Side-chain substitutions in a minibinder against Pcatena_08320

Our starting design is a 65-residue minibinder, modelled with its first strand lying along a strand of its target, the UPF0102 protein Pcatena_08320 from Parolsenella.

The target sequence: MEALDYRHKPVCELTPHEVGRLGEDIAASFLEMRGYEILDRNWRSSQGEADIVCRDGAEHVLVEVKSRALPPDYELAVYPEVAVDAEKLARYANMRLAYQARFEVPPSVRLDVIAVTLEEREERKAHVHYLRGISLQEVC

The starting binder: PPRFDRPWLHFGYNLDREPPDAATIILPDGRIIPDVDEDEAFRIVERLWAAGILNIELRAYKRPR

Folding the sequences together gives this model.
Amino acid sequence: MEALDYRHKPVCELTPHEVGRLGEDIAASFLEMRGYEILDRNWRSSQGEADIVCRDGAEHVLVEVKSRALPPDYELAVYPEVAVDAEKLARYANMRLAYQARFEVPPSVRLDVIAVTLEEREERKAHVHYLRGISLQEVC
Amino acid sequence: PPRFDRPWLHFGYNLDREPPDAATIILPDGRIIPDVDEDEAFRIVERLWAAGILNIELRAYKRPR
């Protein structure tokens, strides 16, 4: 029900939940088209969650997806905010350790952010803004 | 336009059309690498990132027959 109802709706008719669902689907498809292997969706731990978990060769990737829909009269030159503050970076460090703890031989782990912007001036368009490898402080 | 100090890519496409098979690469200084196969475009992006050219735009499309 959910997947079929939102994938073809006009952008202005999407609920916030549907925007989030469609944005995650688009992000997953983008990662697959780049040759990443999707390992999990909506991964959760006591240290936090990741919307998508994938593999880029030998490296595992925790992916945060940020989704939004623009109103039909929106100006075109608006860029999404993808900044990551120090508190969020510390949370990601703990999430990486929690993820690695599930393996006998822990993989290297990277954090990526995908921002998906949906708009419909004339046609339904998706803009994927991919920020690869969130810089984590070396604390070891 | 934002400037990121790490690898960044903007990729836009039409949700109602067939998946793209080609792309044009736009470098931060405005130079372009036109009309390459989509999978080759992403390999070029990886090489650009490795060379320190971090903020890249792709214009993807389906080639006409």

Binder residues L9, F11, Y13 and L15 make backbone hydrogen bonds to target Y130, V128, A126 and R124. The binder's opening loop reaches toward target Y79, V82 and L131, while its first helix faces target F30, R34, Y130 and R132.

Every structure and binding effect here is inferred by computation, and none has been observed experimentally. Each variant is built on, and compared with, the best design so far, which we call the reference.

Variant 1. Once R6→G is introduced, the design becomes a weaker binder in the prediction. R6, in the opening loop, rests against target L131, and glycine has no side chain to take its place. Glycine also makes a backbone more flexible, so the cost may come from both the lost contact and a looser loop. We keep R6.

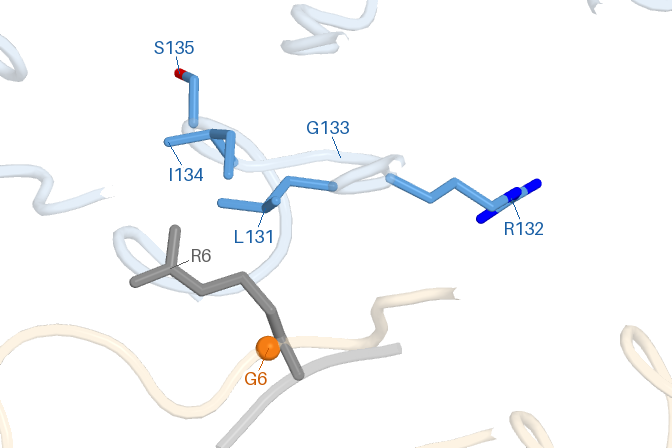
R6→G near target L131, R132 and I134, with the old side chain gray, the new one orange and target residues blue. The close-ups each come from a single predicted structure, whose polar contacts are dashed; the text follows the consensus of the predictions, so the two can differ.

Variant 2. Next we look at E38→D, and the predicted call is no real change in binding. E38, on the binder's first helix, forms a salt bridge with target R34. Aspartate has the same charge but is one carbon shorter, and it makes no lasting contact with the target. That suggests the bridge contributes little, and the reference stays.

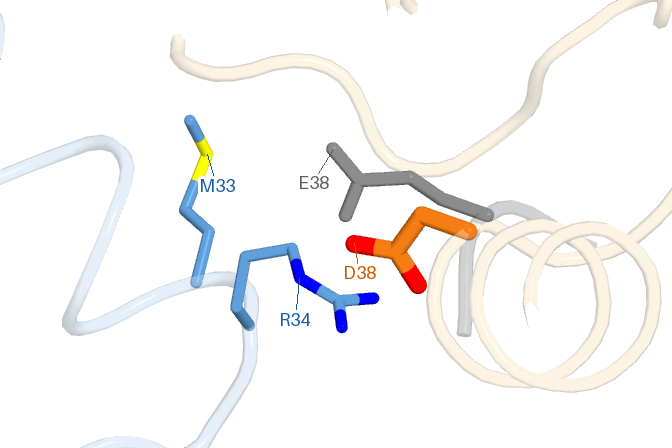
E38→D beside target M33 and R34.

Variant 3. In silico, the N14→E variant's affinity is on par with the reference. N14, at the end of the binder's first strand, hydrogen-bonds to target E123. Glutamate gives up that bond and puts two negative charges near each other. We might expect a penalty, and the contacts do not explain its absence. N14 remains.

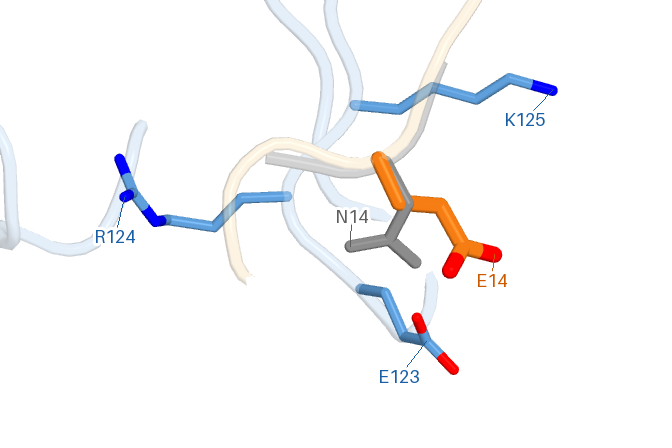
N14→E with target E123, R124 and K125.

Variant 4. With Y13→E introduced, the binder's predicted affinity for the target falls sharply. Y13 sits in the paired strand, bonded through its backbone to target A126 and leaning on both A126 and I26. The variant cannot be placed reliably on the target, so we have no new contacts to read. A plausible explanation is that a charged carboxylate suits this nonpolar patch poorly. We keep the tyrosine.

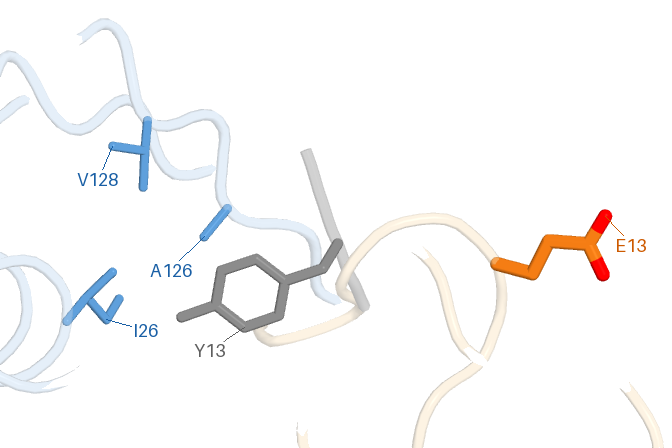
Y13→E, laid onto the earlier design's pose, with target I26, A126 and V128.

Variant 5. Against the target, the E46→Q variant is predicted to perform better than the reference. E46, on the first helix, forms a salt bridge with target R132, whereas the neutral glutamine finds no regular partner in this model. Elsewhere, binder F11 gains contact with target R34, and binder F42 trades target F30 for Y36. These shifts may matter, but they do not clearly explain why giving up a salt bridge helps. Q46 joins the reference.

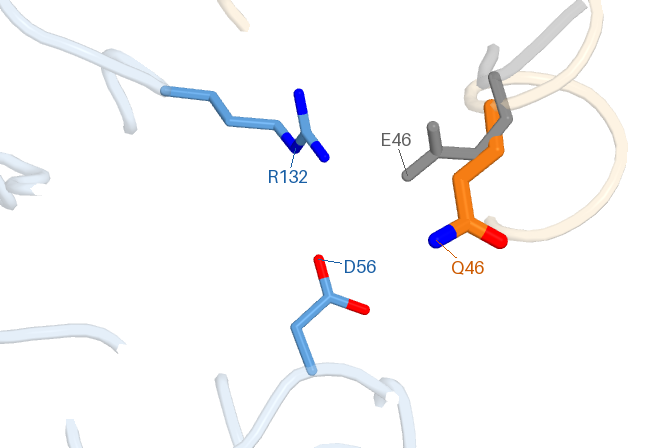
E46→Q with target D56 and R132.

Variant 6. Once W8→Y and G12→E are introduced together, the design is predicted to bind more tightly. Both lie in the paired strand. W8 touches target Y79, H129 and L131; tyrosine keeps the last two and adds a hydrogen bond to H129. G12 only grazes target A126 and H127, while glutamate lies against H127 and forms a salt bridge with target K125. Either new polar contact could help, and we cannot divide the credit. Both substitutions are carried forward.

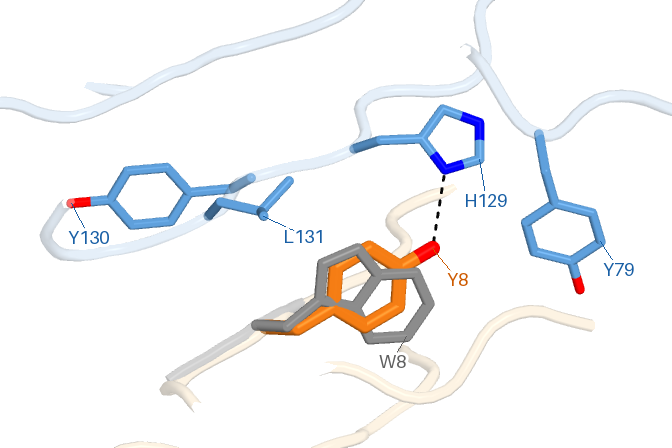
W8→Y among target Y79, H129, Y130 and L131.

Variant 7. Now take H10→M, where the prediction is essentially unchanged binding. In the strand, H10 lies against target H127 and H129 and hydrogen-bonds to H127. Methionine retains only the H129 contact, so the hydrogen bond appears dispensable. The reference keeps H10.

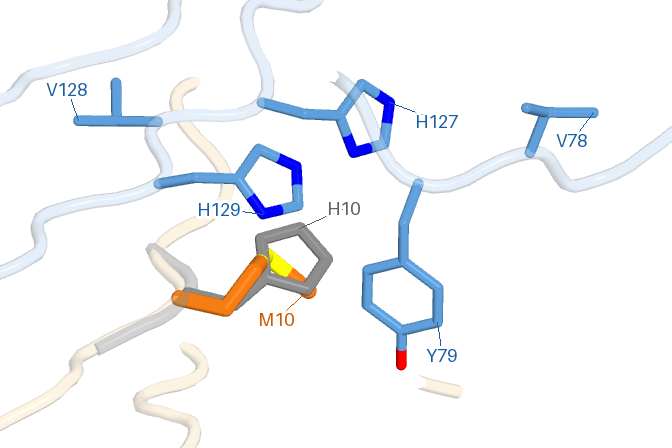
H10→M facing target H127, V128 and H129.

Variant 8. The computed affinity of the P2→A variant is level with the reference. P2 touches target Y79, and the smaller alanine does not. Binder P1 also leaves Y79, but binder R3 comes into contact with it, which may compensate. We retain P2.

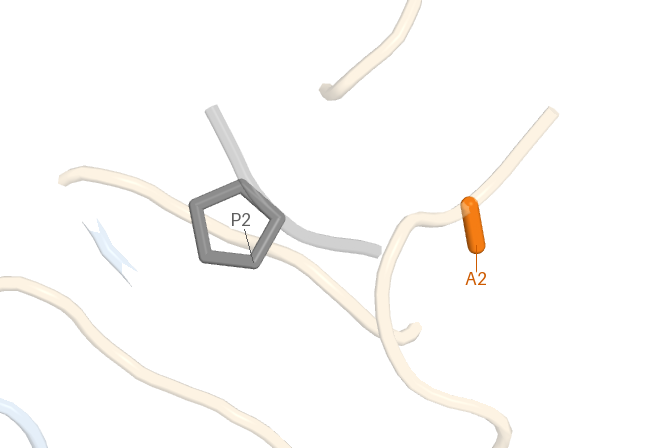
P2→A, with the old binder laid onto the new pose and no target residue near enough to draw.

Variant 9. With W49→Y in place, modelled affinity drops steeply. From the first helix, W49 lies against target Y130 and R132, while tyrosine merely brushes R132. Hydrogen bonds also disappear between binder P7 and target R132, and between binder Y8 and target H129. The broad indole ring probably fills a space that a single ring cannot, helping to seat the neighbouring strand. W49 stays.

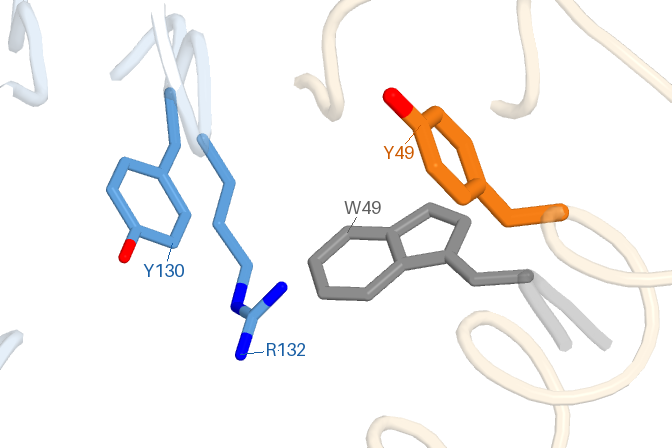
W49→Y beside target Y130 and R132.

Variant 10. The variant carrying P1→I and F42→Q is expected to perform about as well as the reference. At the binder's tip, isoleucine keeps only a trace of proline's contact with target Y79. On the helix, glutamine preserves phenylalanine's contact with target R34 and adds a hydrogen bond to the backbone of target M33. The two effects may be small or may cancel, and neither substitution is kept.

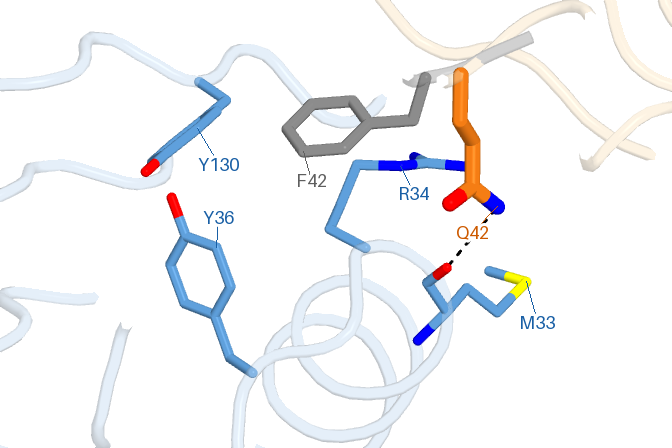
F42→Q with target M33, R34, Y36 and Y130.

Variant 11. Once H10→Q is introduced, predicted binding is neither tighter nor weaker. Glutamine can form hydrogen bonds, yet it does not reproduce histidine's bond to target H127 and, like methionine, touches only target H129. This strand position therefore seems to accept both polar and nonpolar side chains of moderate size. The reference is unchanged.

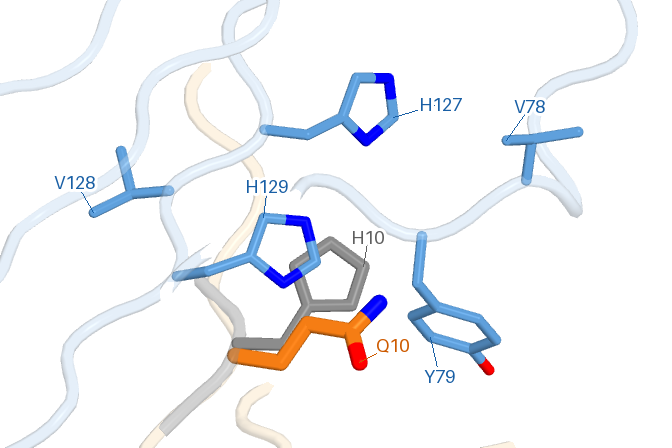
H10→Q facing target H127, V128 and H129.

Variant 12. We turn to F4→Q with P7→T, and the predicted call is greatly reduced binding. In the opening loop, F4 sits against the nonpolar target residues V82 and L131, and glutamine loses both. Threonine preserves proline's contact and backbone hydrogen bond with target R132. Farther along, binder L9 loses contact with target F30, and binder F11 no longer rests against target V128. A polar residue beside a greasy patch is a tempting explanation, but neither substitution is tested alone. Both are dropped.

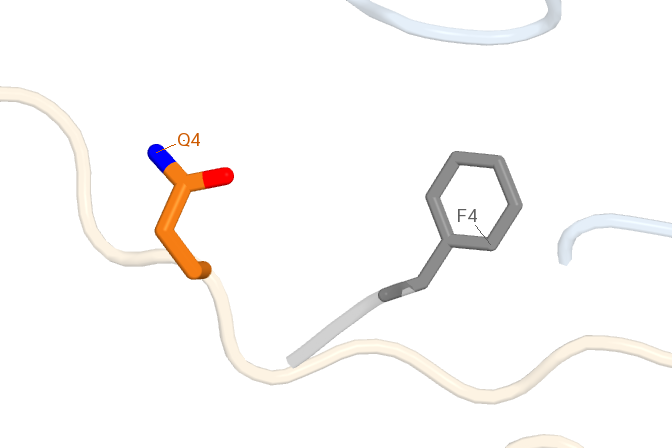
F4→Q, with the old binder laid onto the new pose and no target residue within drawing range.

Variant 13. In silico, the variant with P7→D and L54→K roughly matches the reference in affinity. Aspartate gives up proline's backbone bond to target R132 and only skims target L131. Binder position 54, in another loop, has no persistent partner with either side chain. The opening loop sheds several contacts, while binder L9 gains one with target Y130 and binder Y13 reaches target F30 and V128, perhaps balancing the loss. Neither substitution goes forward.

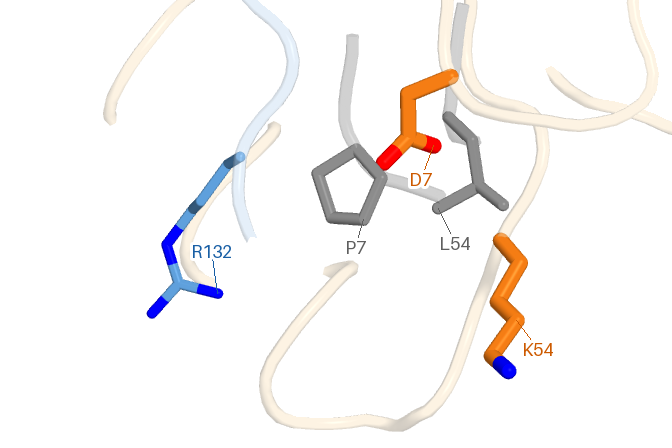
P7→D and L54→K, shown with target R132.

Variant 14. With Y13→W and N14→Y introduced, computed affinity holds steady. Tryptophan keeps the strand's backbone bond to target A126, and its side-chain contact moves from A126 to I26, S29 and M33 on the target's helix. Y14 exchanges asparagine's hydrogen bond to target E123 for close contact with E123 and K125. Another aromatic thus seems acceptable at position 13, at least in this pairing, though the wider reach brings no net gain. The reference stands.

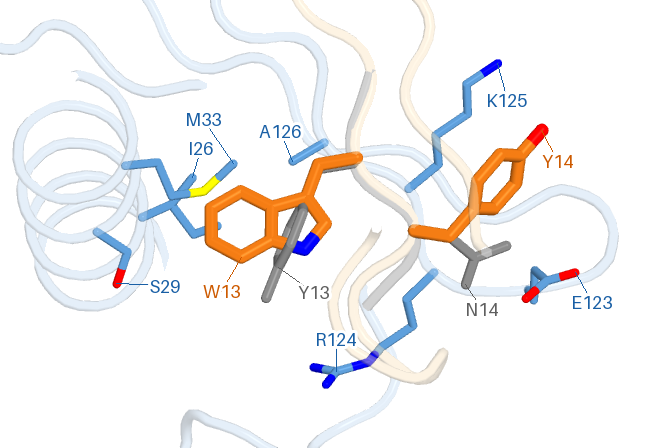
Y13→W and N14→Y among target I26, S29, M33, E123, K125 and A126.

Variant 15. Against the target, the E38→L variant is predicted to outperform the reference. Leucine removes the helix's salt bridge to target R34 and makes only glancing contact with target M33. However, binder F11 and P20 now both meet M33, and binder L9 settles against target Y130. Aspartate also loses the bridge, with no benefit, so the gain plausibly comes from a nonpolar side chain letting the binder close around M33. L38 enters the reference.

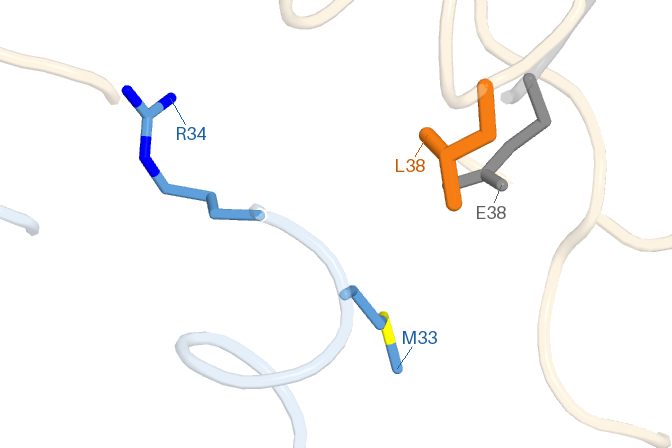
E38→L beside target M33 and R34.

Variant 16. Once F4→L is introduced, the design is modelled as neither a tighter nor a weaker binder. Leucine does not maintain the loop's contacts with target V82 and L131. Losing those contacts is therefore unlikely to be the whole explanation for variant 12, where glutamine's polarity, the threonine or their combination could be responsible. We keep F4.

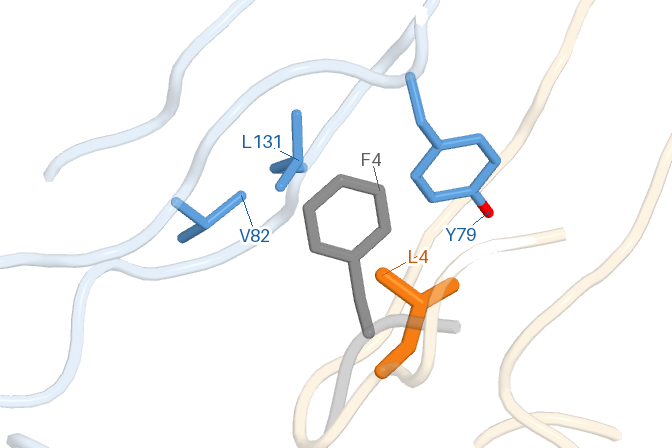
F4→L with target Y79, V82 and L131.

The best design overall is variant 15, which carries W8→Y, G12→E, E38→L and E46→Q. It is predicted to bind far better than the starting design, and its interface is modelled with confidence.

Its sequence: PPRFDRPYLHFEYNLDREPPDAATIILPDGRIIPDVDLDEAFRIVQRLWAAGILNIELRAYKRPR

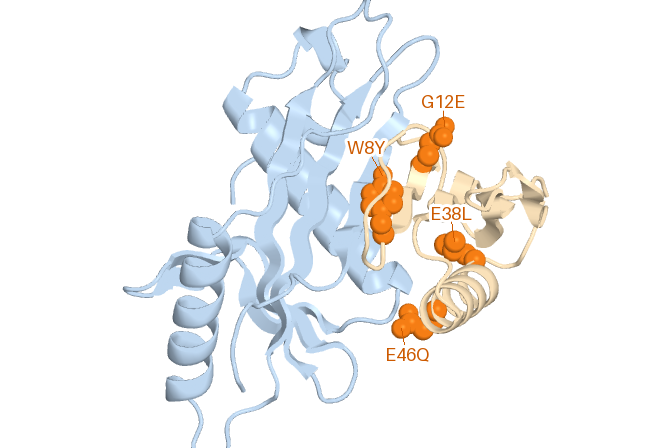
The whole final complex, with the target pale blue, the binder pale orange and the side chains that differ from the start as orange spheres.

So what does this target want from a binder? The predictions favor a strand whose backbone pairs with the target from R124 to Y130, with nonpolar or aromatic side chains at binder positions 9, 11, 13 and 15 covering target I26, F30 and M33. Of these, only position 13 is varied, and an aromatic ring appears to suit it. They also favor binder Y8 and E12 as a pair, offering a hydrogen bond to target H129 and a negative charge to target K125.

On the binder's helix, the predictions favor tryptophan at 49 against target Y130 and R132, leucine at 38 near target M33, and neutral glutamine at 46, which hydrogen-bonds to target R34 in the final model. At both 38 and 46, an uncharged residue is preferred to a glutamate that forms a salt bridge. Binder positions 2, 10 and 14 tolerate the replacements tried. The changes to avoid, by these predictions, are glycine at 6, glutamate at 13, the smaller tyrosine ring at 49, and glutamine at 4 combined with threonine at 7.